The target was Virion protein: MVELGYFSKTWVVDVTAASDVFANPGNGQTFMLRADRKIHIARSVDNNAEATTGDCLLLADEPASFAMEVGGSIAFILADGETDGKIFITQVN

The starting nanobody, numbered sequentially like the target, was: QVQLQESGGGLVQPGGSLRLSCAASGSVDSIKLMGWYRQPPGKQREWVATIDSDGDTFYADSVKGRFAISRDNAKNTVYLQMNDLKPEDTAVYYCNARMRRGSSWGQGTQVTVSS

The two are predicted to dock like this:
């Protein structure tokens, strides 16, 4: 069995109908993301992207893993018809 | 937008200490994350340390245990305490602030560790 790193911190951020971002605060590393709503996500290499409803869809409570480089970020926005919710982002070291 | 002003750089002997400051002004409520990067002579800029909105701190492996980042929210100022300095810490140190969109950089402050 290949062990993943350990979980060191989880951020809890709001997701609304307005695009917002989570910025990687550390080294290039893997994150696990779960939202309690259906959301769209987009990666940003320079913190200039906005998420739109044309971007990758993530279903409610379905976790996804992604890597971010130093200085990277991920943008997010509610999918159409959703009410405000929370995103849980966990650093995997 | 956000303007950043670094200070506290200088010349120091190996084993010495310096404290860098970065004062933020302008639209400071928009800041999500602040940190320090450095550019050694002839090398690309590299990440050093970050402090998030919760006050948690993150460090590059090369400085962990020697550098400490902190913040004074009342002054909108971030500090980098650099201890046990080594010649390889010689670089221009840049403050960085990341907002919901875009980021801001300071002009840089020179740190030189030399006999």
């Amino acid at each position: 069995m290949v062990e993943l790193g350990y979980f060191s911190k989880t951020w809890v951020v709001d997701v609304t109908a307005a695009s917002d971002v989570f910025a990687n605060p550390g080294n290039g590393q893997t994150f696990m993301l779960r939202a309690d709503r259906k959301i769209h996500i987009a990666r940003s290499v320079d913190n200039n992207a906005e998420a739109t409803t044309g971007d990758c869809l993530l279903l409610a409570d379905e976790p996804a893993s992604f890597a971010m480089e130093v200085g990277g970020s991920i943008a997010f926005i509610l999918a159409d018809g959703e009410t405000d919710g929370k995103i849980f982002i966990t650093q995997v070291n | 937008q956000v303007q950043l002003q670094e200070s506290g750089g200088g010349l120091v002997q190996p084993g010495g200490s310096l404290r860098l400051s970065c004062a933020a002004s302008g639209s400071v409520d928009s800041i999500k994350l602040m940190g320090w990067y450095r550019q050694p002579p002839g090398k690309q800029r590299e990440w050093v340390a970050t402090i998030d909105s919760d006050g948690d701190t993150f460090y590059a492996d090369s400085v962990k245990g020697r550098f400490a980042i902190s913040r004074d929210n009342a002054k909108n100022t971030v500090y980098l305490q650099m201890n046990d300095l080594k010649p390889e810490d010689t670089a221009v140190y840049y403050c960085n602030a990341r907002m919901r969109r875009g980021s801001s950089w300071g002009q840089g402050t020179q740190v030189t560790v030399s006999s």

All structures and binding effects described here were computed, and experiments would be needed to confirm them.

## Mutant 1

The binder mutations F58N and R98L greatly reduced predicted binding, leaving the starting design as the running best. F58 in CDR2 had rested against target W11 and P25, while R98 in CDR3 had hydrogen-bonded to the target backbone at N24, G71 and G72. No reliable pose emerged, plausibly because both an aromatic surface and a hydrogen-bond donor were gone.

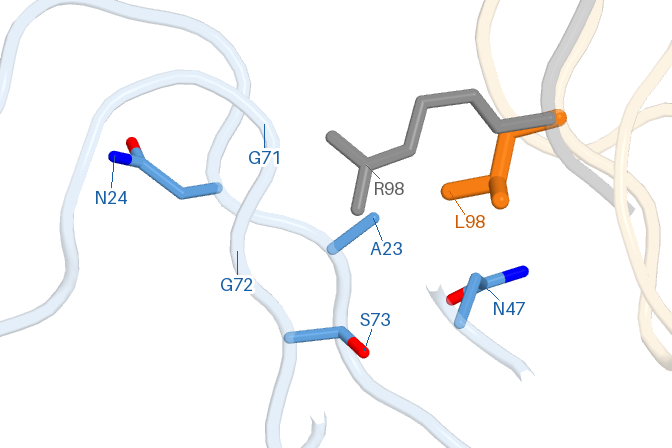
R98L is overlaid on the earlier pose near target N24, G71 and G72, with the old side chain gray, the new one orange and target residues blue. Each close-up shows one of several predicted models, with close polar atoms joined by dashes; only those that persist from model to model count as bonds in the text.

## Mutant 2

With K32R, M99P and R101K, predicted affinity increased, and this mutant became the running best. In CDR1, R32 kept the salt bridge to target D20 and hydrogen-bonded to the backbone of V21, against which lysine had only packed. In CDR3, P99 retained a backbone hydrogen bond to target N47, and K101 kept the salt bridge to target E50 while adding contact with N48. Binder D52 lost its hydrogen bond to target W11. The new contacts or a loop stiffened by proline may have helped, but their contributions could not be separated.

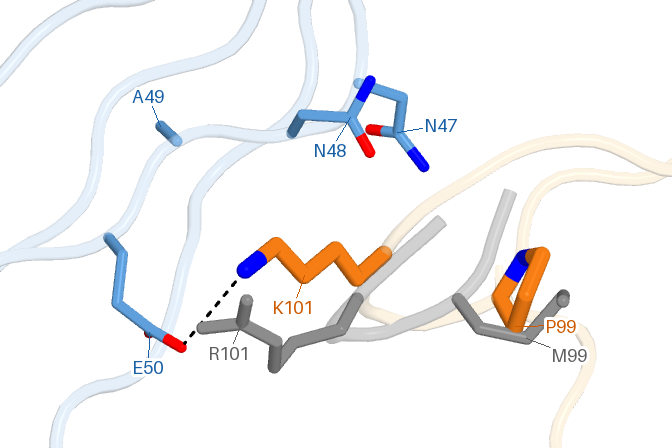
R101K and M99P are shown beside target N47, N48 and E50.

## Mutant 3

Combining D52W with G102D gave much lower predicted affinity. Binder D52 in CDR2 had formed a salt bridge with target K9, and the G102 backbone in CDR3 had hydrogen-bonded to target N47 and N48. The mutant could not be placed confidently, perhaps owing to the lost charge pair or added bulk.

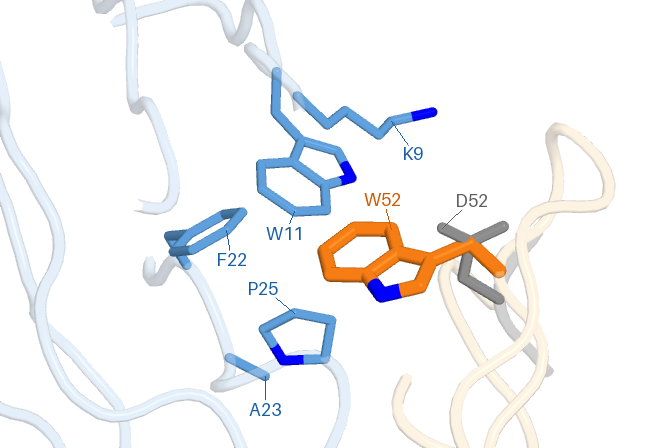
D52W is shown near target K9, W11 and P25.

## Mutant 4

D56E with G102A was far inferior by the score. In CDR2, E56 preserved aspartate's packing and salt bridge with target K9. A102 kept only the backbone-to-backbone bond with target N47, and nearby binder R98 and R100 lost polar contacts. Even a methyl group at 102 may have disturbed CDR3.

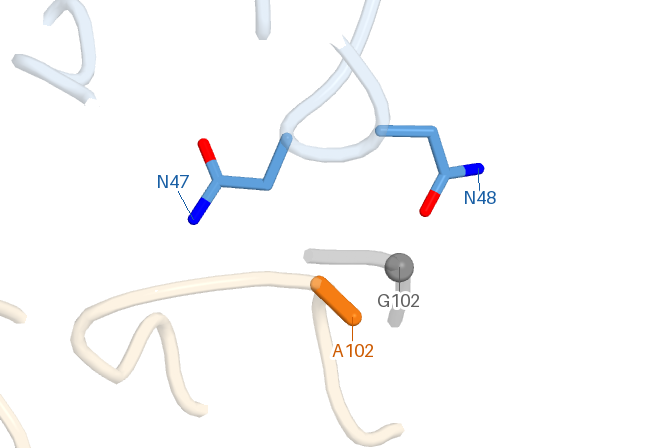
G102A appears beside target N47 and N48.

## Mutant 5

D52L and F58Y lowered predicted affinity. L52 gave up the salt bridge to target K9 and only grazed W11 and P25. Y58 kept the ring's packing and added a hydrogen bond to target K9, but binder L33 lost contact with target A23 and P25. The new bond apparently did not offset these losses.

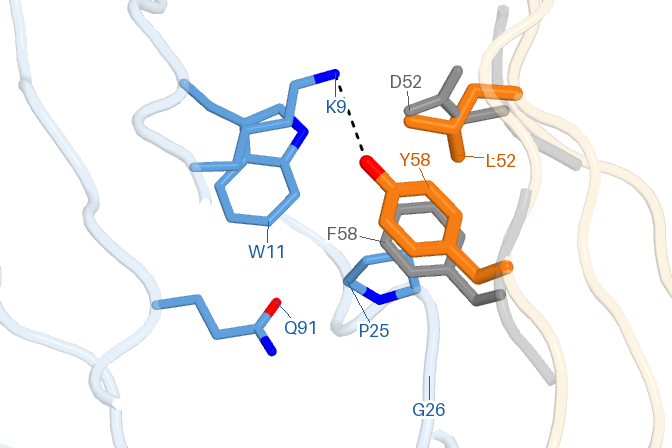
F58Y and D52L are shown with target K9, W11 and P25.

## Mutant 6

After R32N and F58L, predicted binding was sharply reduced, and no dependable pose was found. Asparagine could not reproduce the R32 salt bridge to target D20, and leucine lacked the flat ring that had met target W11 and P25. Either loss might have mattered.

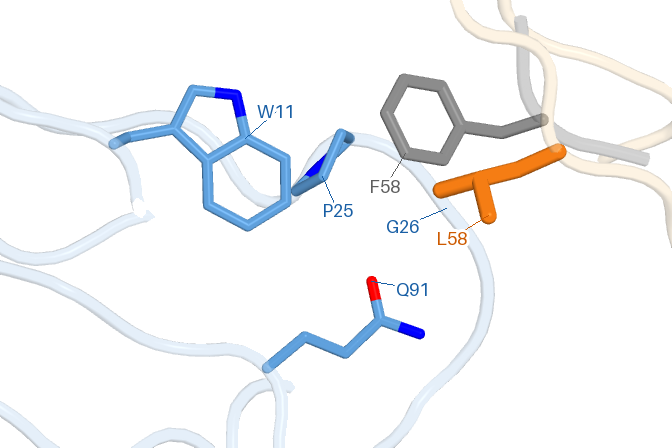
F58L appears near target W11 and P25.

## Mutant 7

D52Q, D56Q and S103A together were expected to hurt binding severely, and the binder's placement became uncertain. Both aspartates had paired with target K9, whereas S103 in CDR3 had only brushed target N47, making the loss of negative charge the likelier explanation.

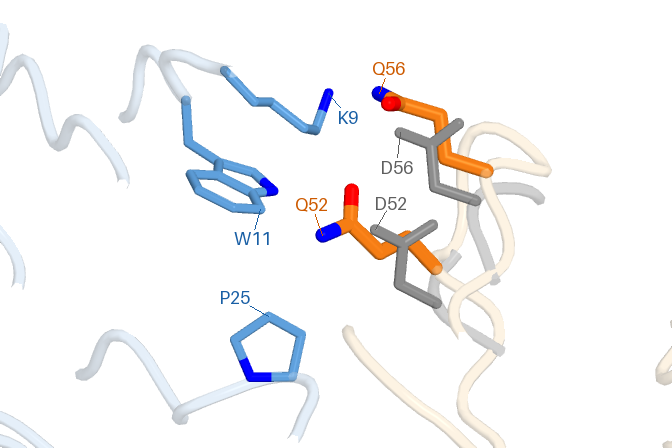
D52Q and D56Q are shown with target K9 and W11.

## Mutant 8

For F58I with G102Y, predicted affinity was much lower, and no convincing complex emerged. Branched isoleucine may have fitted target W11 and P25 less well than phenylalanine, while tyrosine may have crowded the close backbone approach to target N47.

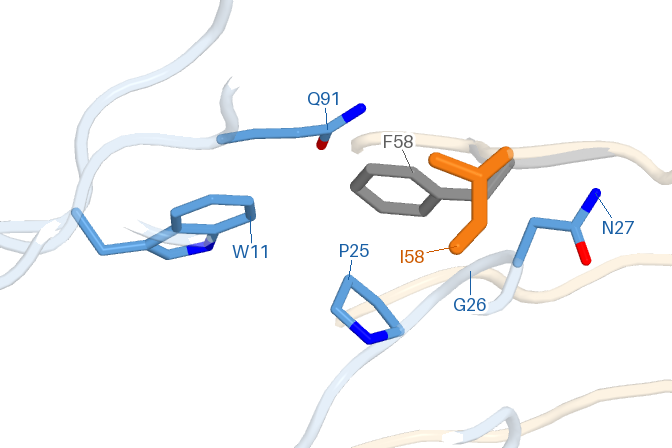
F58I is overlaid on the earlier pose near target W11 and P25.

## Mutant 9

The mutant carrying D29S, F58Y and P99M was inferior by the score. Position 29 in CDR1 made no persistent contact before or after. Y58 touched target P25 but no longer W11. M99 kept the backbone bond to target N47 and binder R98 gained a bond to that residue, but binder G102 lost its bond to target N48.

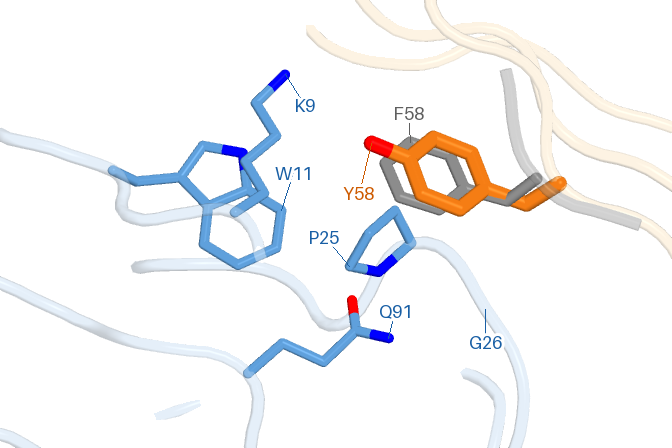
F58Y appears with target K9, W11 and P25.

## Mutant 10

With R32H, D52W and G102L, predicted affinity decreased steeply, and the pose was unresolved. The mutations removed charged partners of target D20 and K9 and added bulk beside target N47, any of which could have contributed.

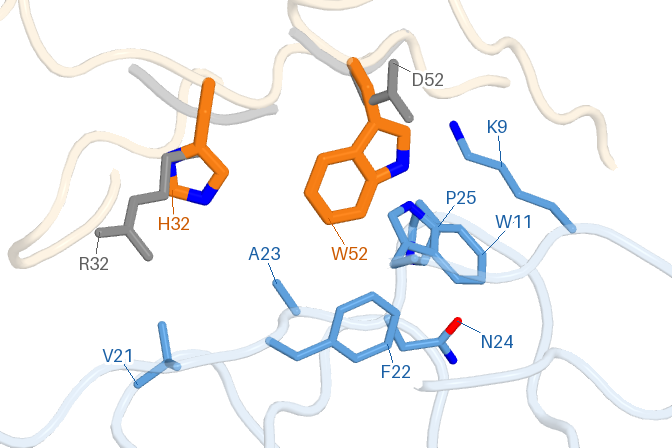
D52W and R32H are overlaid on the earlier pose near target K9, W11 and V21.

## Mutant 11

D52N and K101R reduced predicted binding. Neutral N52 lost the salt bridge to target K9 and made only slight contact with W11. R101 retained lysine's contacts with target N48 and E50 and added a hydrogen bond to the N48 backbone, which suggested that the cost lay at binder position 52.

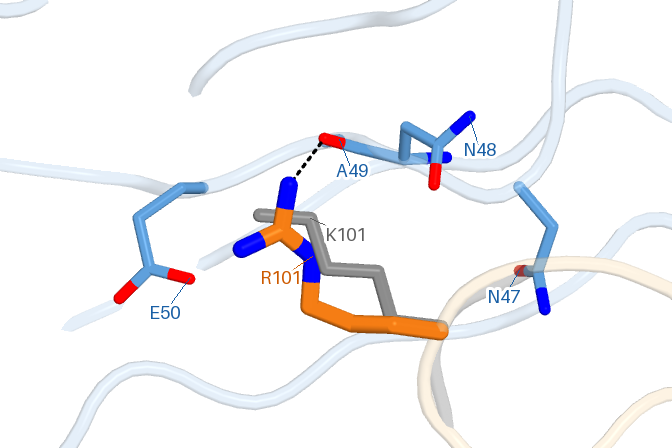
K101R is shown beside target N48 and E50.

## Mutant 12

L33Y plus R100K gave lower predicted affinity. In CDR1, Y33 still lay against target A23 and P25 and gained a hydrogen bond to the A23 backbone. K100 kept a bond to the target S19 backbone and touched D20, but lacked arginine's salt bridges to D20 and E50. Arginine's broad guanidinium group probably spanned these partners better.

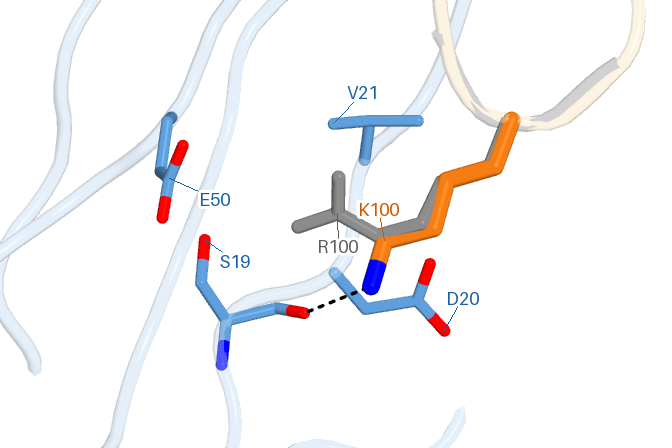
R100K appears among target S19, D20, V21 and E50.

## Mutant 13

When D54T accompanied G102S, predicted binding was greatly reduced. D54 in CDR2 had paired with target K9, whereas threonine made no lasting contact. S102 still bonded to target N47 but not N48, and binder K101 also lost its packing there.

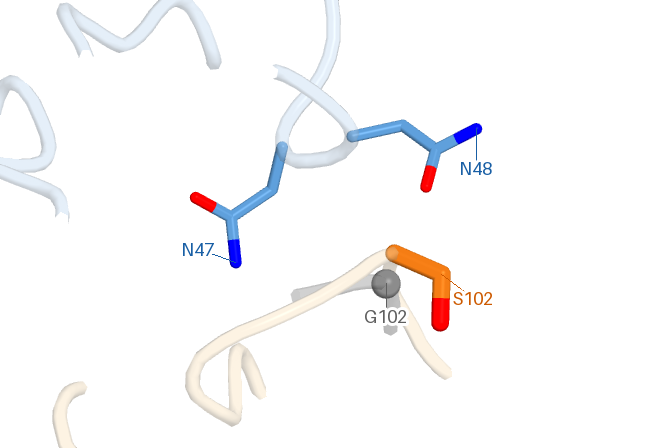
G102S is shown with target N47 and N48.

## Mutant 14

D29S with S103E was superior by the score and became the running best, retaining K32R, M99P and R101K. Position 29 still had no stable target contact, and E103 lost serine's glancing contact with target N47. The contacts did not explain the gain.

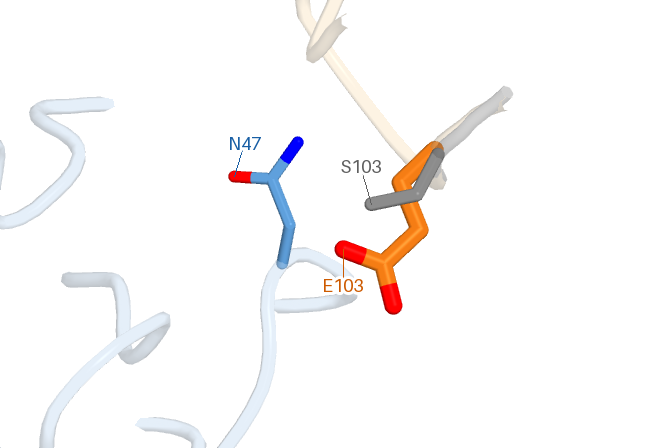
S103E is shown with target N47.

## Mutant 15

L33R and R98L were expected to hurt binding badly, and the mutant had no trustworthy pose. A charge replaced the leucine facing nonpolar target A23 and P25, while L98 could not supply arginine's hydrogen bond to the target N24 backbone. Both were plausible mismatches.

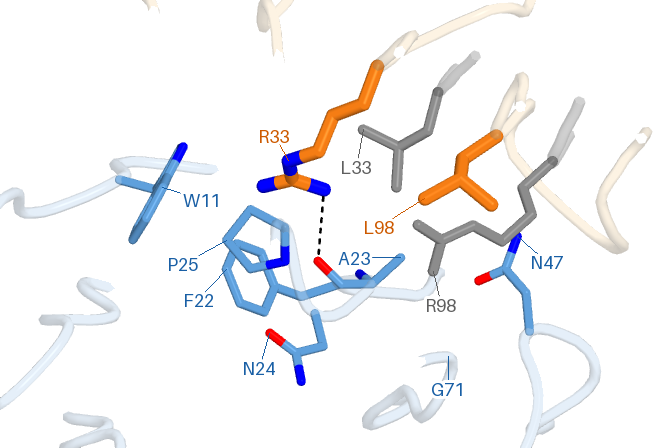
L33R and R98L appear near target A23, N24 and P25.

## Mutant 16

With K101H and G102Q, predicted affinity was far lower. H101 left target N48 and E50 for S19 and D20, and binder R100 lost its hydrogen bonds to target S19. Q102 lost the backbone-to-backbone bond with target N47. Contacts gained elsewhere, including at target K9, apparently did not compensate.

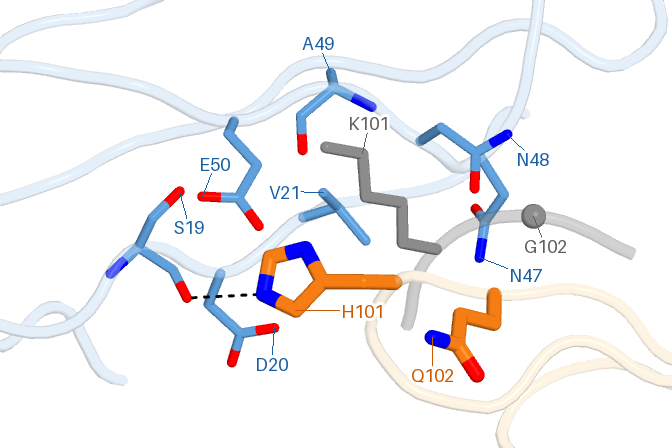
K101H and G102Q are shown with target S19, D20, N47 and E50.

## Mutant 17

T50S and R98T markedly decreased predicted affinity. In CDR2, S50 kept the hydrogen bond to the target P25 backbone but, lacking threonine's methyl group, no longer packed there. T98 still touched target N47, yet seemed too short to reach the N24 backbone as arginine had.

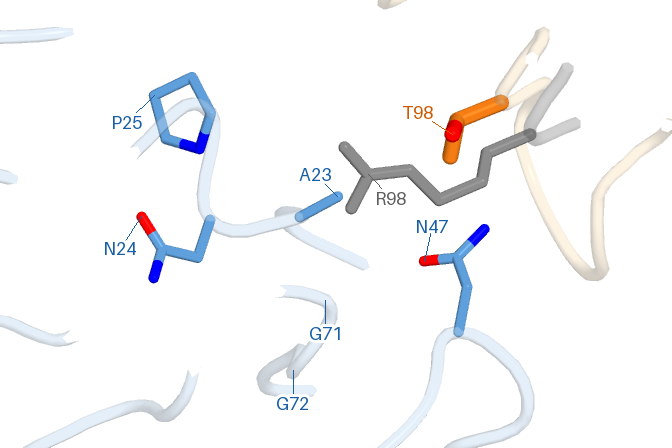
R98T appears near target N24 and N47.

## Mutant 18

The combination of R98Q, P99A and K101R was far inferior by the score. Q98 lost the bond to target N24, A99 only skimmed target N47, and neither binder R100 nor R101 paired with target E50. Since R101 had reached that glutamate in mutant 11, a broader shift of CDR3 seemed likely.

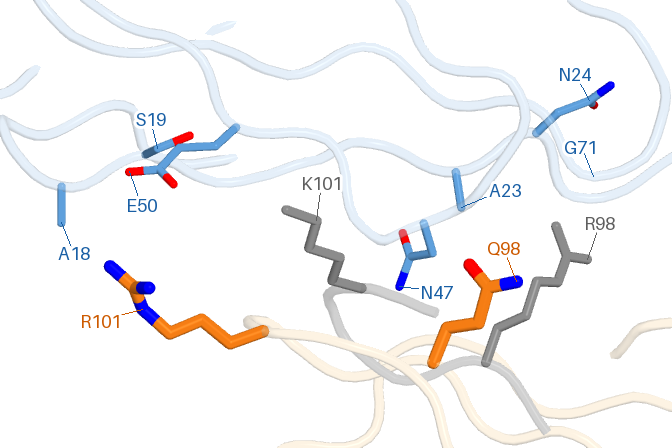
R98Q and K101R are shown with target N24, N47 and E50.

## Mutant 19

R32K, F58Y and R100I left predicted binding much reduced. K32 lost arginine's hold on target D20 and V21, and Y58 met target P25 without W11. Nonpolar I100 scarcely reached target N47, whereas arginine had engaged S19, V21 and E50. Lysine at 32 had paired with target D20 in the starting design, so its disengagement probably depended on the other mutations.

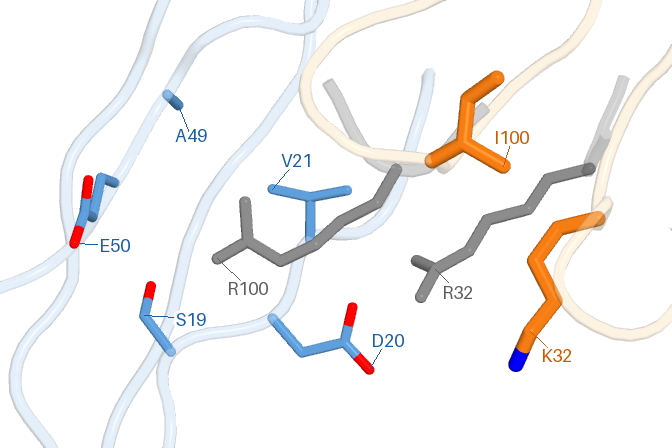
R100I and R32K appear near target S19, D20, V21 and E50.

## What the predictions favored

The best design overall was mutant 14: QVQLQESGGGLVQPGGSLRLSCAASGSVSSIRLMGWYRQPPGKQREWVATIDSDGDTFYADSVKGRFAISRDNAKNTVYLQMNDLKPEDTAVYYCNARPRKGESWGQGTQVTVSS

It carried D29S, K32R, M99P, R101K and S103E. Its predicted affinity was far higher than that of the starting design, and its interface was modelled with moderate confidence.

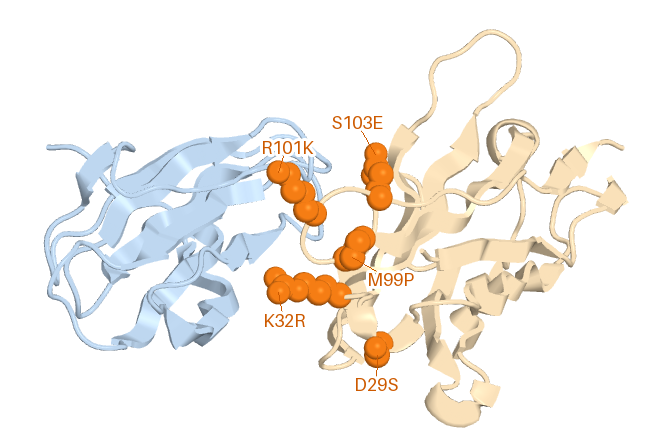
The final complex shows the target in pale blue, the binder in pale orange and side chains that differ from the start as orange spheres.

No mutation was tested alone, so the preferences at each position remained inferences. In CDR3, the predictions favored arginine at 98 to reach the target N24 backbone, arginine at 100 and lysine at 101 to pair with target E50, and glycine at 102 to bring the backbone close to target N47 and N48. Proline at 99 was compatible with this arrangement.

Elsewhere, they favored binder R32 opposite target D20 and acidic side chains at 52 and 56 opposite target K9. Around target P25, the preferred binder surface combined nonpolar L33, the methyl and hydroxyl groups of T50, and the ring of F58. Framework W47, which was never varied, covered target G26, N27 and V70.

The changes to avoid, according to these predictions, were adding a side chain at binder position 102, replacing arginine at 98 or 100, removing the charge at 52, and exchanging F58, especially for a nonaromatic residue. An extra hydrogen bond did not reliably raise predicted affinity when existing charge pairs or packing were lost.